Student: The target is a NUDIX domain-containing protein from Chloroflexota: MEIELLVRAVIEDKGRFLITHTKGADNVYLPGGHVEPGEGMVNALARELEEELGVDVLVGEYLGAVEHEWEAAGERSQEINHLFVVTSPELLATHPPESREDYIEFTWISPSEFEEQNLQPVPLRQLLSDLRSNSRRLWWASTMESRNG

The starting design is a 65-residue minibinder: MATESDRRLRRRLRDALEFAEENGLSARELRRRFLRIMREFGMEGDSNLEQRLYRAVKRYKRRRR

Modelled complex:
């Protein structure tokens, strides 16, 4: 089983966050993607956003990590998401940016929409909701540490 | 637990990827084939499978250049 290494952008404007939706899916997730071999995480995130949105970005503060396991078609996957604040003068919540990849789309959503839009992984819902009011502690959450009993 | 249906689905998806590689299909064409297979198996809108397939399409596109 391979552990996937991903970088994710927290892009906030006017209390809304930019999220990605794969057309046809019933969830949303933060923009970003895989880190390639030999590639630094900051560069990987900037590259992914240029590929998906066609914009240059500033990758800023590191926020922390979210560990996640999930299953599709009877096969387990494991990933580690590293999260960064990202800004760009071209990404404003006045309108959704146009996607350069025709099978994904972007929208701006508020924290009150996270559950109904099915933002994944679930721990991000609280972490993002607390972004402005949080202490300076680095984020850590995991969907692999949950237990029944 | 993997069901027989899960194993069939994974095999069909793998075959679609191999077909795309052998015939030089675009990433868009591969995506369409994945979606048809998902629909055939009643998995349309399954978020985890959509995520896996989207990542597979991105890797395919990058390797193709």

How does it sit on the target?

Tutor: Every structure and effect on binding here is a computed estimate, presumably reasonable but not measured. The binder's third helix makes most of the contacts. Its N48, Q51 and R52 gather around target W70, and its Y54 rests against target T22, Y103 and I104. Further along, binder R55, K58 and R62 form salt bridges with target glutamates. Helix 1 meets the target loop around A73, and helix 2 reaches the loop carrying D102 and Y103.

Student: Trial 1 puts S47D and Y54H into the binder. Gain, loss or no change?

Tutor: A large predicted loss. Binder S47 hydrogen-bonds to target D26, so an aspartate there may be repelled. Histidine also offers less packing surface than Y54 and may miss its hydrogen bond to target E101. The variant has no reliable placement, so both explanations are inferences.

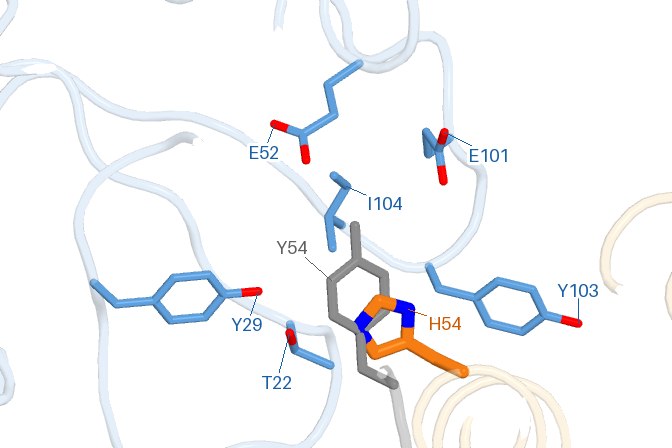
Y54H near target T22, Y103 and I104, with the old side chain gray, the new one orange and target residues blue. Each close-up shows one of several predicted models, with close polar atoms joined by dashes; the text goes by what most predictions agree on, which may be fewer bonds.

Student: Will R10T and S47M, in trial 2, let the binder engage the target more strongly?

Tutor: No, less strongly, by prediction. R10, on binder helix 1, hydrogen-bonds to the backbone of target A73, which threonine may be too short to reach. Methionine removes the hydroxyl at position 47. Where the new side chains settle is uncertain.

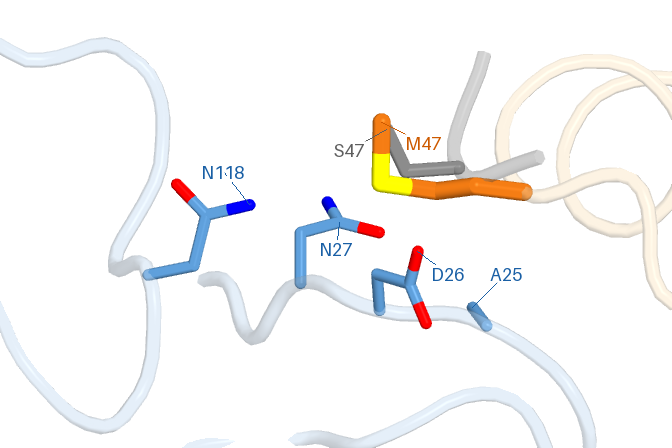
S47M beside target A25, D26 and N27.

Student: Would trial 3, Q51H with R52Y, hurt the binder's grip?

Tutor: Yes, it should weaken binding greatly. Both original residues lie against target W70, and binder R52 also contacts target A72, E75 and S77. Two rigid rings may fit poorly where flexible chains sit, but there is no dependable structure to confirm that.

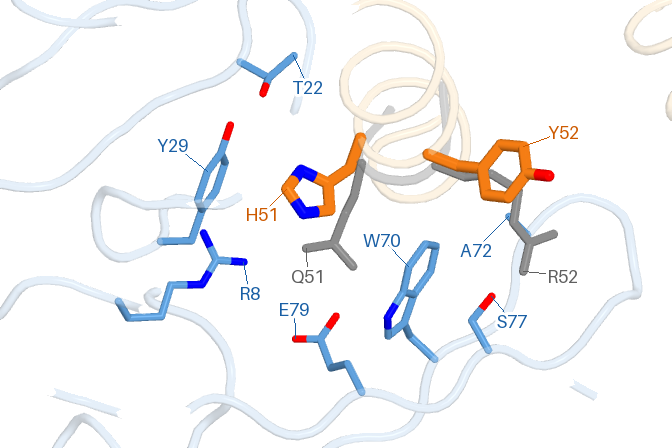
Q51H and R52Y with target W70, A72, S77 and E79.

Student: Trial 4 makes R31L and R62E. Is that a gain or a loss?

Tutor: A large computed loss, with no clear binding arrangement. Binder R31 touches target K23 and Y103, while R62 pairs with target E36, E48 and E51. Putting a negative charge among those glutamates is a plausible cause, though its effect cannot be separated from the leucine's.

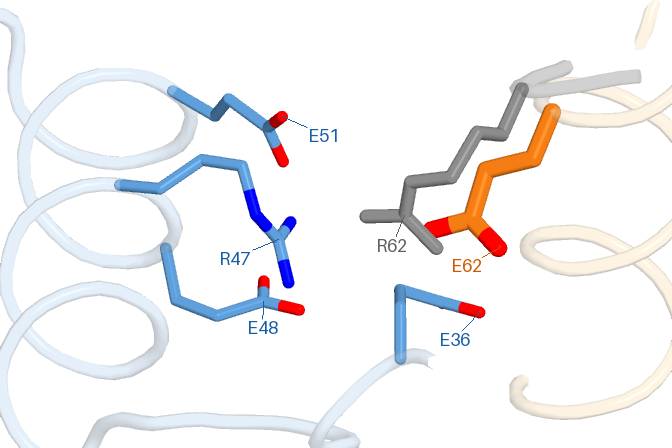
R62E with target E36, R47, E48 and E51.

Student: Does trial 5, S47D with R52M, strengthen the interaction?

Tutor: No, it is predicted to weaken it. Aspartate again replaces a serine facing the acidic target D26, and methionine cannot make the salt bridge from binder R52 to target E75. With the complex poorly defined, neither substitution can be blamed alone.

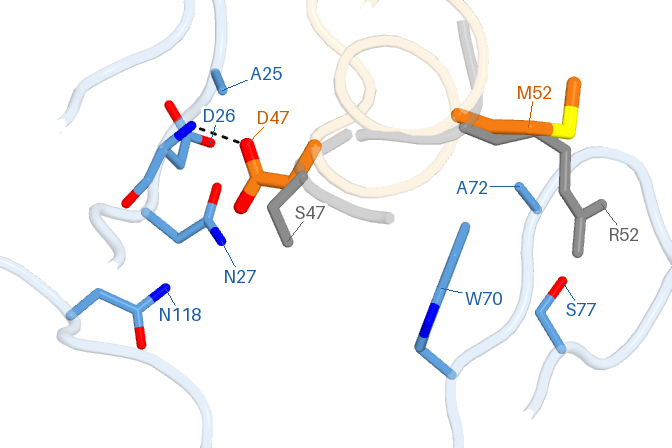
S47D and R52M with target D26, N27, W70 and A72.

Student: Would A2S and S47L loosen the grip in trial 6?

Tutor: Yes, severely, in the prediction. A2, in a binder loop, only grazes target G74. Suspicion therefore falls more on leucine, which replaces a small hydrogen-bonding group with a bulky nonpolar one, although its own contacts are unresolved.

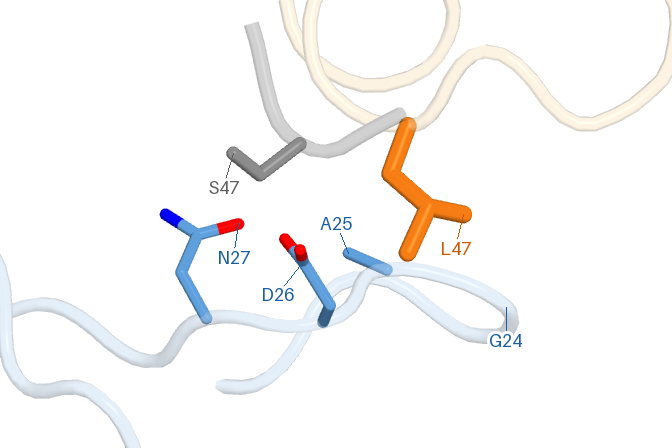
S47L beside target G24, A25, D26 and N27.

Student: Which way does trial 7 go, with R55Y and K58E?

Tutor: Toward a predicted loss. Binder R55 pairs with target E4 and E79, and K58 with target E48, E52 and E101. The variant cannot be placed with confidence, but reversing the charge at 58 probably turns attraction into repulsion.

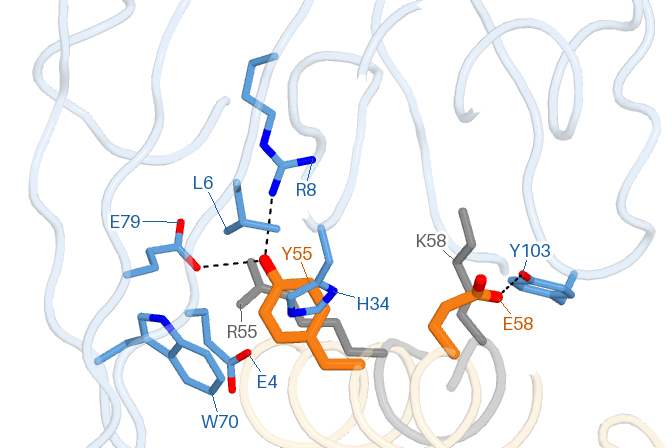
R55Y and K58E with target E4, H34, W70 and E79.

Student: Will the binder hold more tightly with R10F and Y54M, in trial 8?

Tutor: No, it is expected to hold less tightly. Phenylalanine cannot reproduce arginine's hydrogen bond to target A73, and methionine lacks the ring and hydroxyl that binder Y54 uses at the interface. Either could matter, and no trustworthy structure distinguishes them.

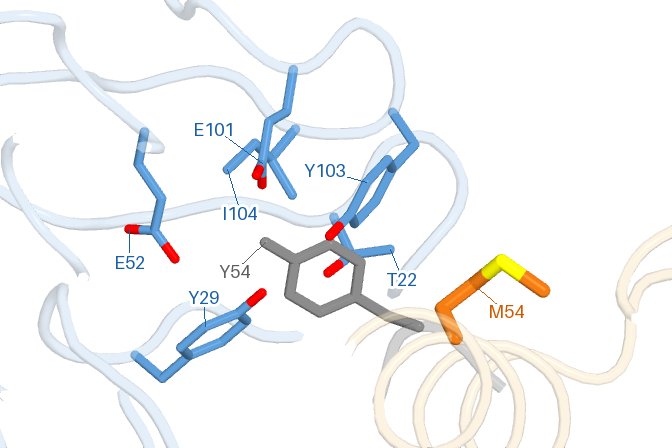
Y54M among target T22, E101, Y103 and I104.

Student: Trial 9 combines R10H and S47L. Does binding suffer?

Tutor: Yes, predicted binding falls sharply, and the binder's position is uncertain. Its hydrogen bonds to target A73 and D26 are both at risk. Aspartate, methionine and leucine at 47 all appear in losing pairs, which suggests that serine suits this tight spot without proving it.

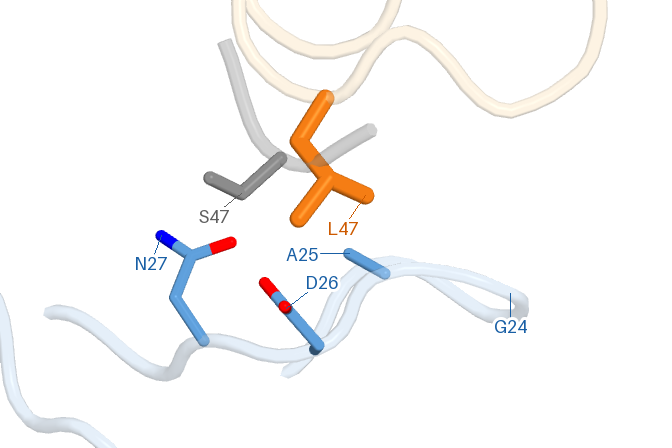
S47L against the target loop from G24 to N27.

Student: Gain, loss or no change from E50V and R65Q in trial 10?

Tutor: A predicted gain, making this the current lead. Binder E50 lies against target G24 and A25, whereas valine lightly brushes the stretch from T22 to A25. Removing a charge with no salt-bridge partner may make that surface easier to bury. Binder position 65 has no lasting contact before or after, though it could still contribute.

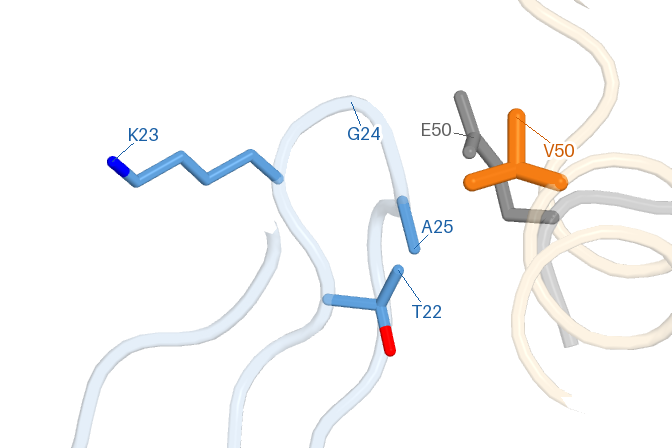
E50V beside target T22, K23, G24 and A25.

Student: Trial 11 adds Q51R and R55Y to the current lead. Will it engage more strongly?

Tutor: No, less strongly, as modelled. The tyrosine rests on target L6 and H34 and hydrogen-bonds to R8, but gives up arginine's salt bridges to E4 and E79. The new binder R51 pairs with target E79 while sitting near the positively charged R8. That exchange apparently falls short.

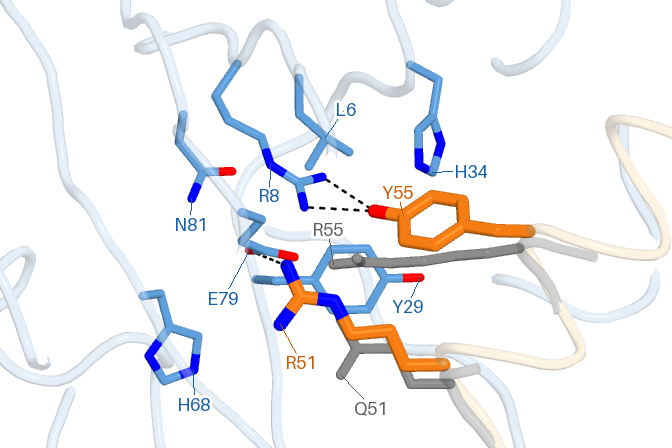
Q51R and R55Y with target L6, R8, H34 and E79.

Student: Would R28S and R31F, in trial 12, hurt the grip?

Tutor: No, they should improve it greatly. On helix 2, serine replaces a salt bridge to target D102 with a hydrogen bond, and phenylalanine extends the contact at 31 from target Y103 to T22 as well. Binder A27 now meets Y103 too. A smaller residue and a nonpolar ring may together let the helix nestle closer. Both join the current lead.

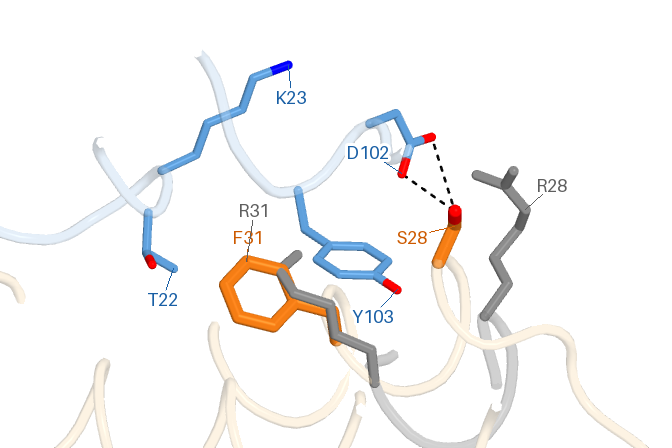
R28S and R31F with target T22, K23, D102 and Y103.

Student: Trial 13 brings F31H and Q51R. Better, worse or level?

Tutor: Far worse, by prediction. Histidine keeps target Y103 and hydrogen-bonds to the K23 backbone, but loses phenylalanine's packing against T22. Binder position 51 touches target W70 either way. A smaller, more polar ring may suit 31 poorly, though the arginine could share responsibility.

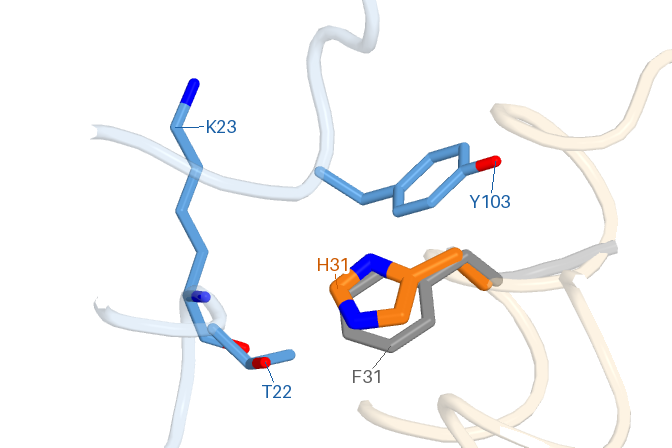
F31H with target T22, K23 and Y103.

Student: Do F31Y and R55K give a stronger hold in trial 14?

Tutor: No, the modelled hold is much weaker, and the binder sits differently. Tyrosine only skims target Y103, where phenylalanine packs against both it and T22. Lysine pairs with target E48 and E51, near the positive R47, in place of arginine's E4 and E79. Since the whole arrangement shifts, the cause is hard to assign.

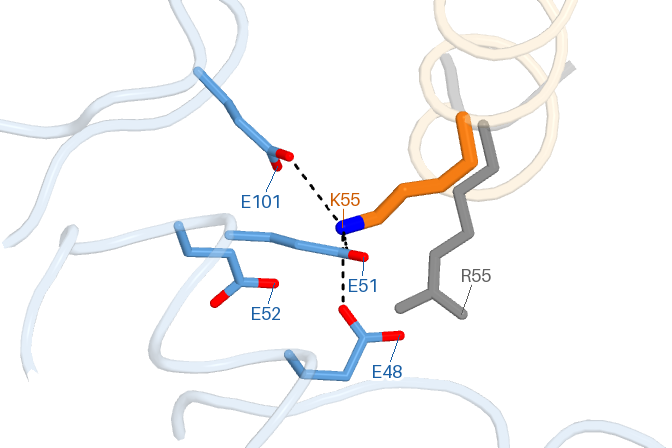
R55K with target E48, E51, E52 and E101, the old binder overlaid on the new pose.

Student: Would trial 15, R32F with R52M, weaken binding?

Tutor: No, it is predicted to improve it, and both enter the current lead. Binder R32 hardly reaches target D102, whereas phenylalanine lies against D102 and Y103. Methionine keeps the packing on target W70 and A72 while losing arginine's hydrogen bonds and salt bridge. Those polar contacts therefore seem dispensable here, though neither substitution earns the credit alone.

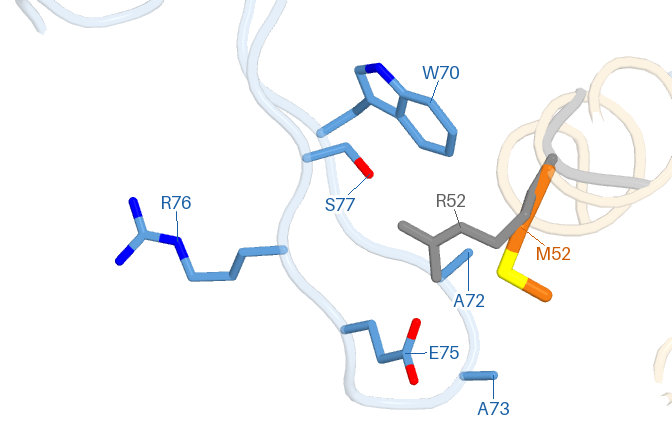
R52M with target W70, A72, E75 and S77.

Student: Trial 16 tries Q51R and R55Y on this new lead. Gain, loss or no change?

Tutor: Essentially no predicted change, so the current lead stays. Position 51 still touches target W70. Tyrosine retains arginine's packing on target L6, H34 and W70 and hydrogen-bonds to R8 and E79, while binder R59 picks up target E4. This compensation may explain why a pair that loses in trial 11 is tolerated here.

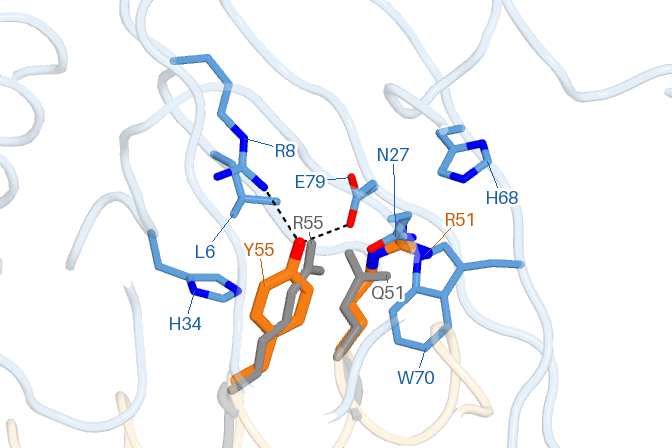
Q51R and R55Y with target L6, R8, H34, W70 and E79.

Student: Will V50H and Y54W, in trial 17, make the binder engage more strongly?

Tutor: No, far less strongly, according to the prediction. Histidine gains a hydrogen bond to the backbone of target G24, and tryptophan one to Y29, but both lose contact with T22. Tyrosine's bond to target E52 disappears, as do some contacts of binder A27 and S47. The larger side chains may push neighboring surfaces apart.

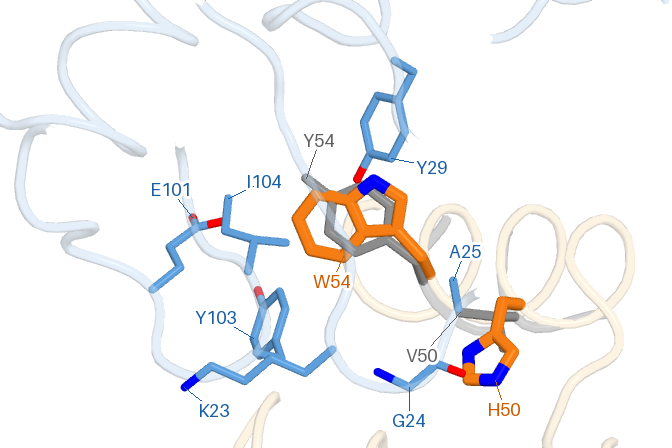
V50H and Y54W with target G24, A25, Y29, Y103 and I104.

Student: Would D6F and R55L hurt the grip in trial 18?

Tutor: Yes, binding is expected to weaken. Phenylalanine on helix 1 touches the same target residues as aspartate, A73 and G74. Leucine keeps target H34 and W70 but loses L6 and the salt bridges. Binder R59 again picks up target E4, so the missing polar link to E79 may be part of the cost.

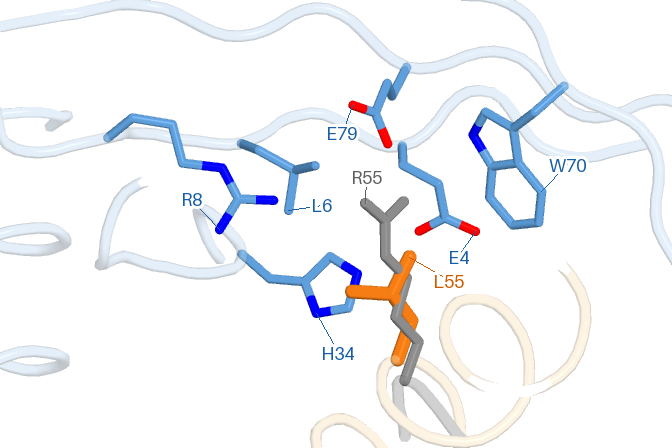
R55L with target E4, H34, W70 and E79.

Student: Which design comes out best overall?

Tutor: The one from trial 15, carrying R28S, R31F, R32F, E50V, R52M and R65Q. It is predicted to be far better than the start, with a confidently modelled interface: MATESDRRLRRRLRDALEFAEENGLSASELFFRFLRIMREFGMEGDSNLVQMLYRAVKRYKRRRQ

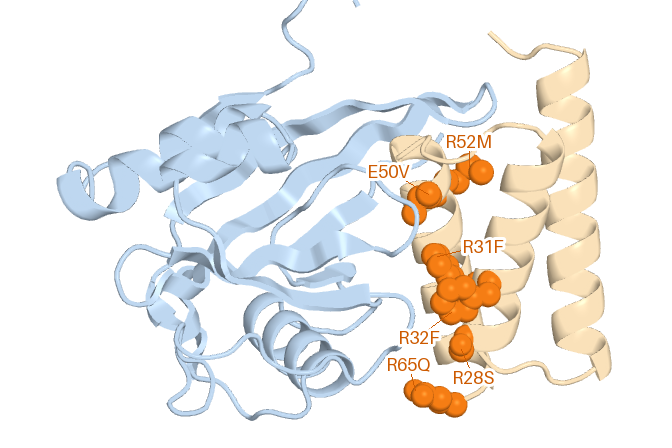
The whole final complex, with the target pale blue, the binder pale orange and side chains that differ from the start as orange spheres.

Student: So what does this target want from a binder?

Tutor: The predictions favor nonpolar packing around target T22 and Y103, supplied by binder A27, F31, F32, V50 and Y54, with a small polar S28 bonding to target D102. Binder N48, Q51 and M52 cover target W70, while S47 hydrogen-bonds to target D26 and R10 holds the target's A73 loop.

They also favor positive charge where helix 3 meets the target's glutamates, at binder R55, K58, K61 and R62. Position 55 seems to need both packing and polar bonding, which arginine supplies and tyrosine matches in only one setting.

They argue against acidic residues at binder 58 and 62, acidic or bulky ones at 47, histidine or tyrosine at 31, and replacing Y54. Because the substitutions come in pairs, each preference remains an inference.